The target was a DUF4314 domain-containing protein from Bacillota, or possibly one domain of it: MNLNIERIKEKYPVGTRIKLKYMDDDYAVPSGTCGAVDFVDDEGQIHMLWDNGRTLALIDGLDDFEIIDIEKGIKI

The starting binder was a 121-residue nanobody (VHH): QWQLVESGGGLVQAGGSLRLSCTASGFTSDIRIMAWYRQTAGNEREWVAFIIDDGLSAYAKSVKGRFTISRDNAKNTVYLQMNSLKPEDTAVYYCATKEPRPGVRYERMYWGQGTPVTVSS

Modelled complex:
């Protein structure tokens, strides 16, 4: 069991609001873009629905980003 | 061959309601997440809401309390009930889904053709 990945999953539940500060990637999402967490995969990548329609995942510990609101989705 | 087909857009007076639908077909794997985005001329697409396969949903601040997303997994159909519509809700609304594929920095988003919504004052 990889405890680091489980900690990432606990920190970023579905619907967590994120603001990107910096992503080191040739096709990076622009700095300042906001988005919502889709899920954290078993490799520890944070899958995103960015507000501008991008989906490129975040890597905790490599990319620079901040949680701006932890509002979980509502199940009706 | 995959498809995302939106419907339900149109012209409505401020304060009115519309219900959008989007049906997905031809995808090779189960669809975990379905989302609505919208776009006005000269601007980037804006996230509106998403719903995952277990019914958990999230909304943009600008629509929370006015819009309700729901889905019928058996029909691979997502709905957006838009109430208390305002002129600033005028946009082309896009249905979208992403492939739930783990991997190093994978990005794959599927978009419908869009359905226009006009809210007049």
């Amino acid at each position: 069991m990889n405890l680091n990945i489980e900690r990432i999953k606990e920190k970023y539940p579905v619907g967590t609001r994120i603001k990107l500060k910096y992503m080191d990637d040739d096709y990076a999402v622009p700095s300042g873009t906001c988005g919502a967490v889709d899920f954290v995969d078993d490799e520890g990548q944070i899958h995103m629905l960015w507000d501008n329609g991008r989906t490129l995942a975040l890597i905790d510990g490599l990319d620079d980003f901040e949680i701006i609101d932890i509002e979980k989705g509502i199940k009706i | 061959q995959w498809q995302l087909v939106e419907s339900g857009g149109g012209l409505v007076q401020a304060g009115g309601s519309l219900r959008l639908s989007c049906t997905a077909s031809g995808f090779t794997s189960d669809i975990r997440i379905m989302a609505w985005y919208r776009q006005t001329a000269g601007n980037e697409r804006e996230w509106v809401a998403f719903i995952i396969d277990d019914g958990l949903s999230a909304y943009a601040k600008s629509v929370k309390g006015r819009f309700t997303i729901s889905r019928d997994n058996a029909k691979n159909t997502v709905y957006l009930q838009m109430n208390s519509l305002k002129p600033e809700d005028t946009a082309v609304y896009y249905c979208a889904t992403k492939e739930p594929r783990p991997g190093v920095r994978y990005e794959r988003m599927y978009w419908g053709q869009g359905t226009p919504v006009t809210v007049s004052s």

The site centred on target strands that presented Ala36, Phe39 and Leu49 alongside the acidic Asp38. The nanobody met this surface with all three CDR loops, while its framework residues Tyr37 and Trp47 lay against target Asp51. CDR3 reached the target loop around Thr55, and CDR2 reached the C-terminal stretch around Ile74. Residues are numbered sequentially along each chain, not by an antibody scheme.

The structures and binding effects described here are plausible, but all were computed rather than measured.

## P100L in CDR3

The first mutant put leucine in place of Pro100, which rested on target Phe39. Predicted affinity hardly moved, and the starting design remained the running best. Leucine lay against the same ring, suggesting that this contact did not depend on proline's rigid shape.

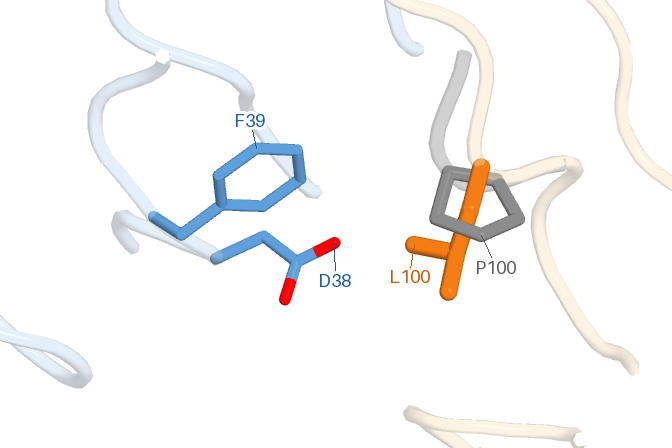
P100L beside target Asp38 and Phe39, with the old side chain in gray, the new one in orange and target residues in blue. In every panel, a dashed line is a polar contact in that particular model; the text goes by what most predictions agree on, which may be fewer bonds.

## E107A in CDR3

Binder Glu107, here cut back to alanine, had formed a salt bridge with target Arg54 and hydrogen bonds to the backbone of Thr55 and Leu56, packing against these residues too. Predicted affinity rose sharply, and the mutant became the running best.

Ala107 bonded to target Thr55 through its backbone. Nearby, binder Arg105 gained a backbone hydrogen bond with target Ala57 but stopped packing on Asp25, while binder Lys98 and Pro102 picked up target Met48 and Phe39, respectively. A small side chain may have let CDR3 settle more closely. Exposed salt bridges can be worth less than they appear, because charged groups must shed water to pair.

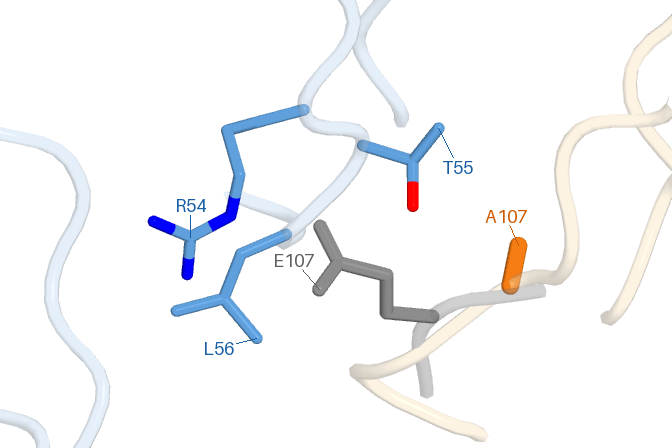
E107A with target Arg54, Thr55 and Leu56.

## I33H in CDR1

Histidine replaced Ile33, which sat against target Asp38 and Leu49. The mutant was a far poorer predicted binder than the running best and was dropped. It could not be placed reliably on the target, so its contacts were unknown. A polar ring was perhaps a bad substitute for an aliphatic side chain next to the target's leucine.

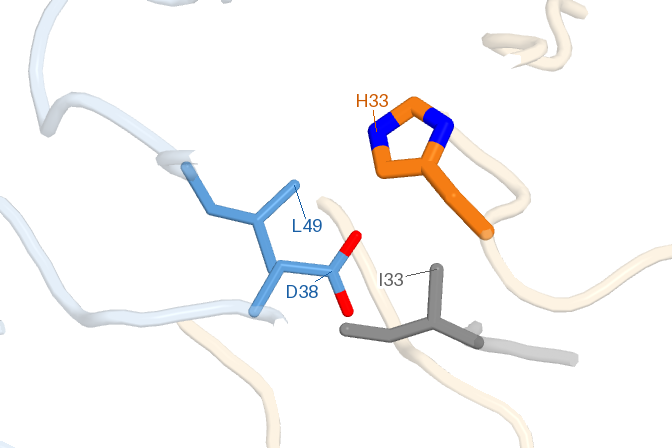
I33H with target Asp38 and Leu49.

## K98L in CDR3

Binder Lys98 formed a salt bridge with target Asp38 and lay along Met48, Leu49 and Thr55. With leucine in its place, the modelled interaction got much weaker, so lysine stayed. Leu98 still touched target Asp38 and Thr55 but had no charge to offer, and binder Phe50 and Pro100 lost contacts too. Covering an acidic group while removing its partner probably carried a cost.

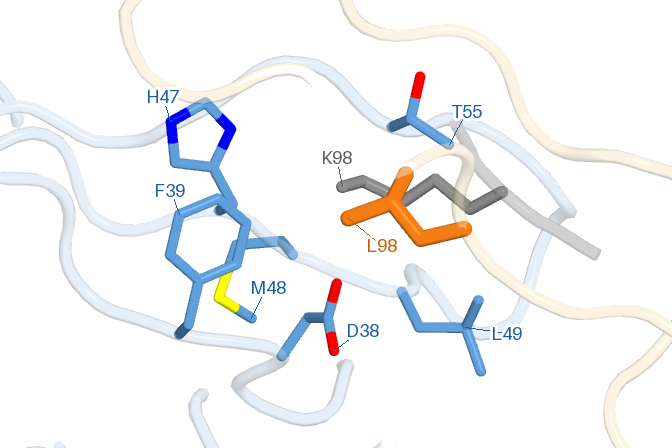
K98L among target Asp38, Met48, Leu49 and Thr55.

## A107H in CDR3

This replacement put histidine at Ala107, whose link to the target was a backbone hydrogen bond with Thr55. The mutant scored far below the running best. His107 kept that bond and both packed against and hydrogen-bonded to target His47, but binder Phe50, Ile52 and Lys98 all lost packing. As with glutamate, a larger side chain seemed to make local contacts at the expense of the wider fit.

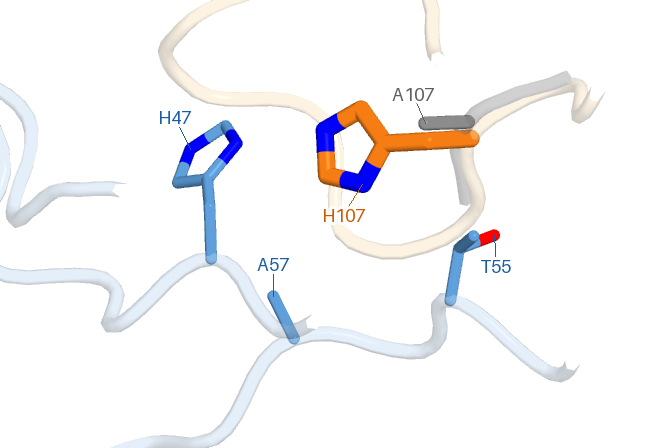
A107H with target His47, Thr55 and Ala57.

## V104T in CDR3

Binder Val104, which only grazed target Gln45 and His47, became threonine. The modelled interface improved, and V104T joined E107A in the running best. Threonine made equally little contact, so the contacts did not explain the gain. Its hydroxyl may simply have suited these polar surroundings better than valine's methyl group.

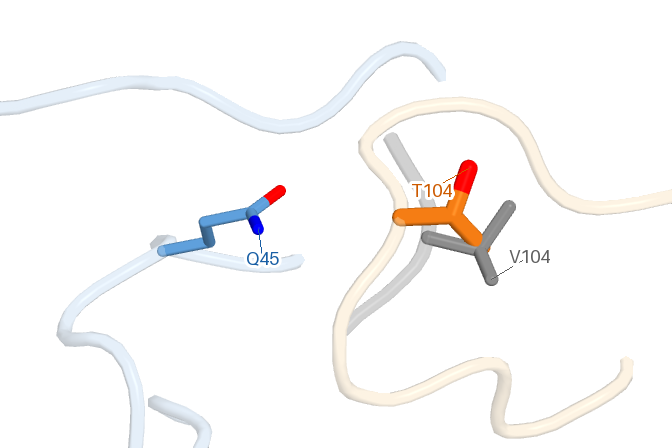
V104T near target Gln45.

## I33K in CDR1

Lysine was tried in place of Ile33, the binder's contact with target Asp38 and Leu49. Predicted affinity fell steeply, and isoleucine was retained. No trustworthy bound arrangement emerged. Although lysine could in principle pair with the aspartate, the result suggested that compact hydrophobic packing mattered more here than an extra charge.

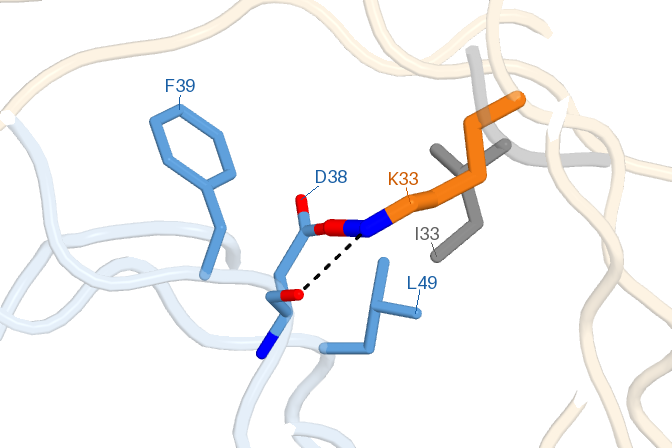
I33K with target Asp38, Phe39 and Leu49.

## K98F in CDR3

Phenylalanine replaced Lys98, which in the running best paired with target Asp38 and also touched Met48 and Thr55. The modelled interface deteriorated badly, and the replacement was rejected. The ring lay against target Asp38, Leu49 and Thr55, but the salt bridge was gone. Similar losses with aliphatic and aromatic side chains pointed to the charge as lysine's likely contribution.

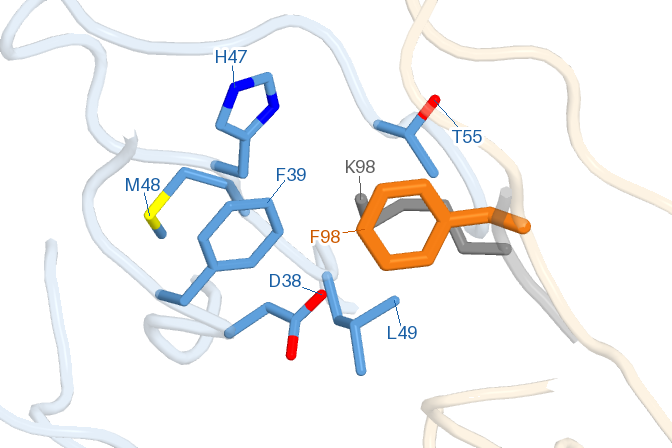
K98F among target Asp38, Met48, Leu49 and Thr55.

## A58F in CDR2

Binder Ala58 scarcely reached target Gly15. Changing it to phenylalanine gave a better predicted binder, which became the running best.

The ring spread over target Val14, Gly15 and Gly73. On either side, binder Ser57 gained hydrogen bonds to the backbone of target Ile74 and binder Tyr59 packed against that residue, although binder Leu56 left target Val14. Glycines leave the backbone exposed, and a flat ring probably covered this surface well while helping CDR2 align with the target's C-terminal stretch.

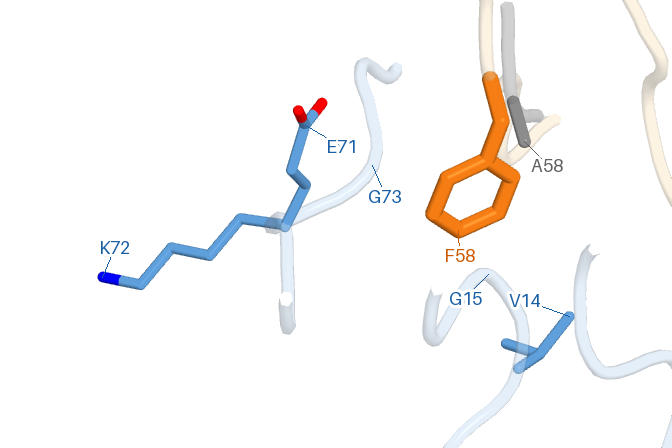
A58F with target Val14, Gly15 and Gly73.

## F58L in CDR2

The new Phe58, lying across target Val14, Gly15 and Gly73, was exchanged for leucine. Predicted affinity fell a long way, so phenylalanine was kept. Leu58 touched target Gly15 and Ile74 but missed Val14 and Gly73, and binder Phe50 also lost target Val14. Hydrophobicity alone was apparently insufficient, as a branched side chain cannot offer the broad face of a ring.

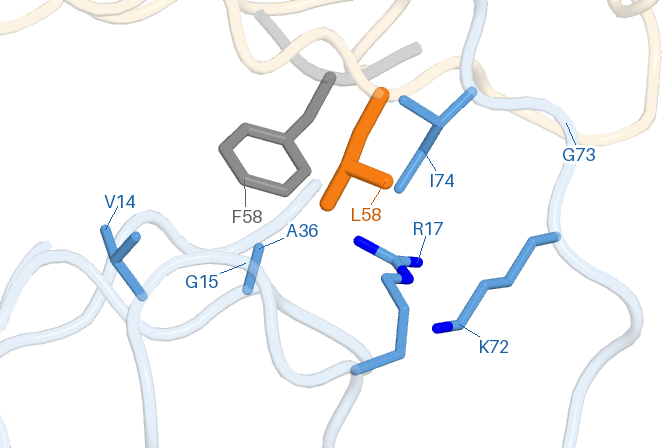
F58L with target Val14, Gly15, Gly73 and Ile74.

## S57G in CDR2

Binder Ser57 hydrogen-bonded to the backbone of target Ile74 through both its own backbone and its hydroxyl. The glycine mutant scored about level with the running best, which stayed in place. Gly57 preserved the bond between the backbones, and binder Thr68 gained contact with target Ile76. The hydroxyl therefore seemed dispensable.

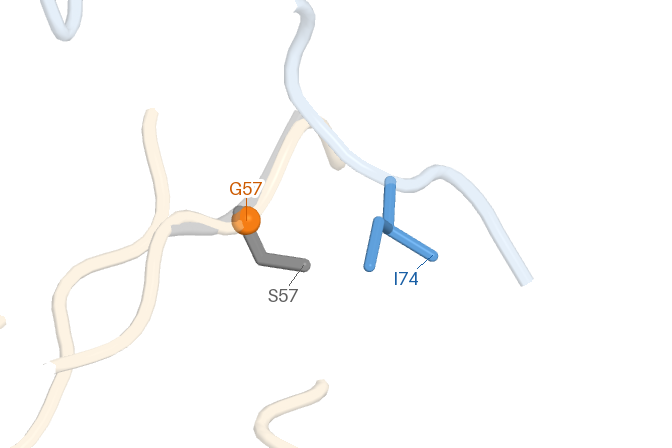
S57G beside target Ile74.

## F50I in CDR2

Isoleucine took the place of Phe50, which covered the target's hydrophobic patch of Val14, Ala36 and Leu49. The modelled interaction got weaker, and the mutant was set aside. Ile50 only brushed target Ala36 and Leu49 and did not reach Val14. It was probably too short to fill the space the ring had occupied.

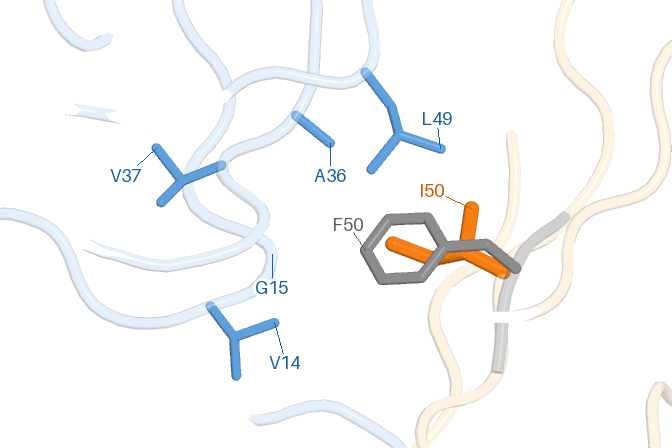
F50I with target Val14, Ala36 and Leu49.

## I33F in CDR1

Binder Ile33, still against target Asp38 and Leu49, was changed to phenylalanine. This was a much poorer predicted binder than the running best. Phe33 kept target Leu49 but lost Asp38, and binder Lys98 and Met109 gave up packing nearby. Taken with histidine and lysine, the result suggested that the position needed isoleucine's size and shape as well as its nonpolar character.

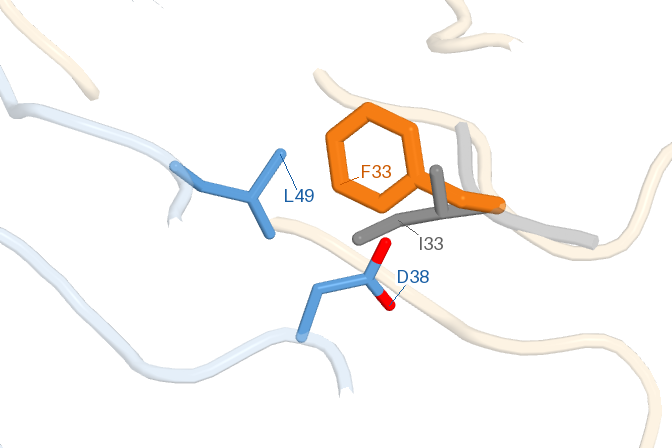
I33F with target Asp38 and Leu49.

## S57F in CDR2

Phenylalanine replaced Ser57, the hydrogen-bonding partner of target Ile74. Predicted affinity fell, and serine stayed. The ring packed against target Ile74 and Ile76, but the hydrogen bonds disappeared, along with contacts made by binder Asp54, Leu56 and Tyr59. Since glycine had been tolerated, the likely problem was bulk that disturbed the backbone pairing.

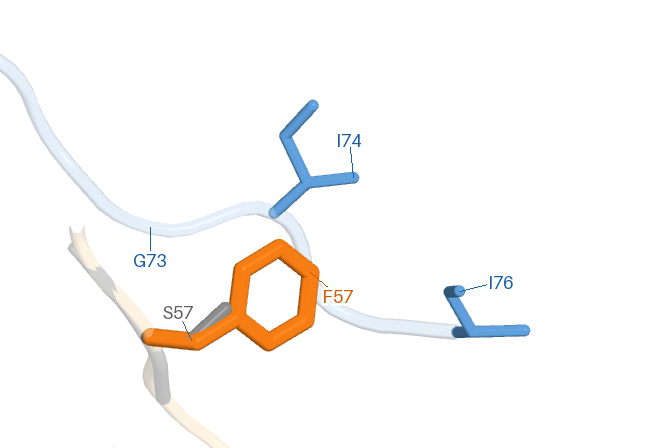
S57F with target Gly73, Ile74 and Ile76.

## P100Q in CDR3

Binder Pro100, resting on target Phe39, became glutamine. The modelled interaction was about as strong as before, and the running best did not change. Gln100 kept the ring contact and added a hydrogen bond to target Asp38. That bond may have done little more than replace bonds to water.

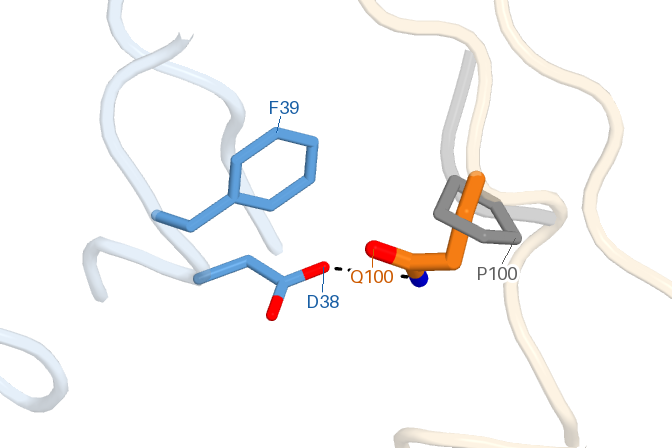
P100Q with target Asp38 and Phe39.

## F58W in CDR2

This mutant enlarged Phe58, which covered target Val14, Gly15 and Gly73, to tryptophan. Predicted affinity held steady, and phenylalanine was carried forward. Trp58 kept those contacts, reached target Lys72 and hydrogen-bonded to the backbone of Glu71, while binder Asp54 lost its salt bridge with target Lys75. Either ring seemed to supply the flat surface that alanine and leucine lacked.

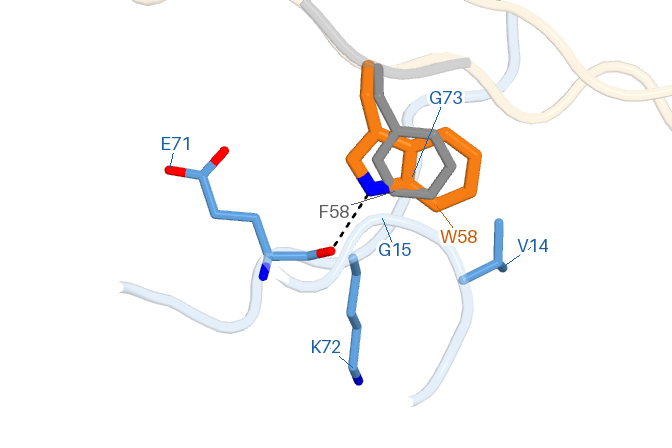
F58W with target Val14, Gly15, Glu71, Lys72 and Gly73.

## L56V in CDR2

The binder's Leu56, in contact with target Gly73, was shortened to valine. The mutant scored much like the running best and was not adopted. Val56 touched target Gly73 and Lys75, while the salt bridge from binder Asp54 to that lysine was again lost. These changes may have offset each other, or both may have been minor.

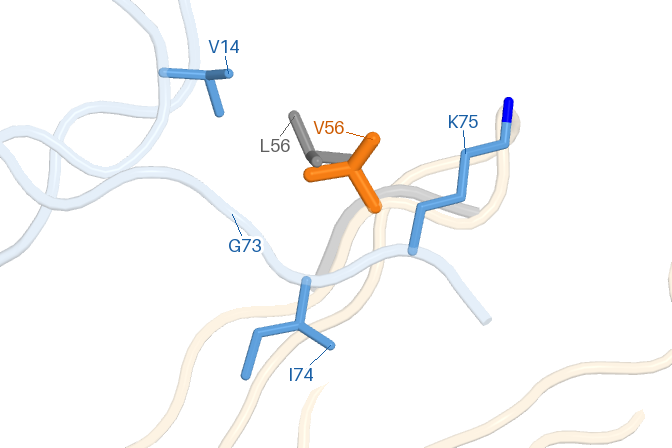
L56V with target Val14, Gly73, Ile74 and Lys75.

## P102Y in CDR3

Tyrosine replaced Pro102, which lay against target Phe39 and Asp41. The modelled interface was neither clearly better nor worse, so proline remained. Tyr102 packed on target Asp41 and Asp42 instead, and binder Gly103 lost its backbone hydrogen bond to target Asp41. This part of the loop appeared able to trade contacts at little cost.

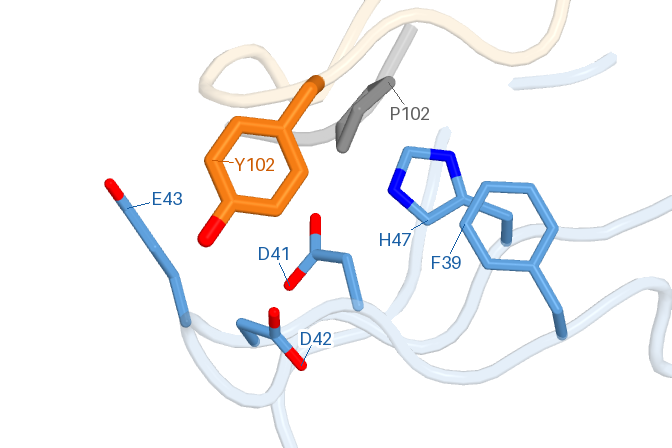
P102Y with target Phe39, Asp41 and Asp42.

## The resulting design

The best design overall carried E107A/V104T/A58F. It was a far better predicted binder than the start, and its interface was modelled with confidence.

Its sequence was: QWQLVESGGGLVQAGGSLRLSCTASGFTSDIRIMAWYRQTAGNEREWVAFIIDDGLSFYAKSVKGRFTISRDNAKNTVYLQMNSLKPEDTAVYYCATKEPRPGTRYARMYWGQGTPVTVSS

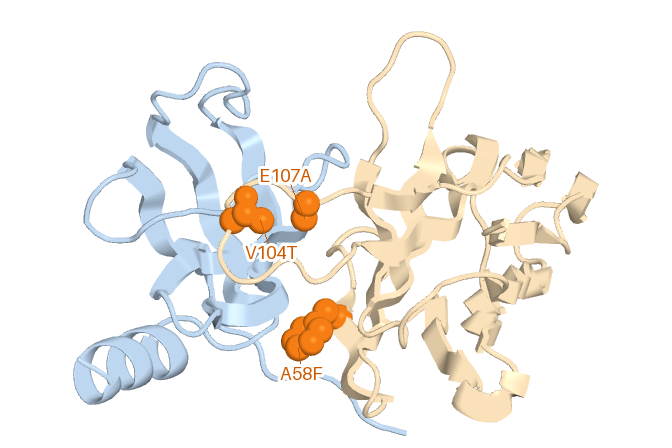
The whole final complex, with the target in pale blue, the binder in pale orange and the side chains of E107A/V104T/A58F as orange spheres.

## What this target wants from a binder

At the centre of the site, the predictions favoured close packing and a matched charge. Binder position 33 needed a compact aliphatic side chain against target Asp38 and Leu49, and position 98 did best with a lysine to pair with that aspartate. Phenylalanine at binder position 50 spanned target Val14, Ala36 and Leu49, while an aromatic ring at position 58 covered target Gly15 and Gly73.

Where the binder's backbone made the hydrogen bonds, the predictions favoured small side chains: alanine at 107, and serine or glycine at 57. Threonine was preferred to valine at 104 for reasons that remained unclear. Binder positions 56, 100 and 102 accepted the replacements tried without benefit.

The changes to avoid, by these predictions, were rings or a positive charge at 33, hydrophobic replacements at 98, aliphatic substitutes for the rings at 50 and 58, and bulk at 57 or 107, even when the larger side chain offered new contacts of its own.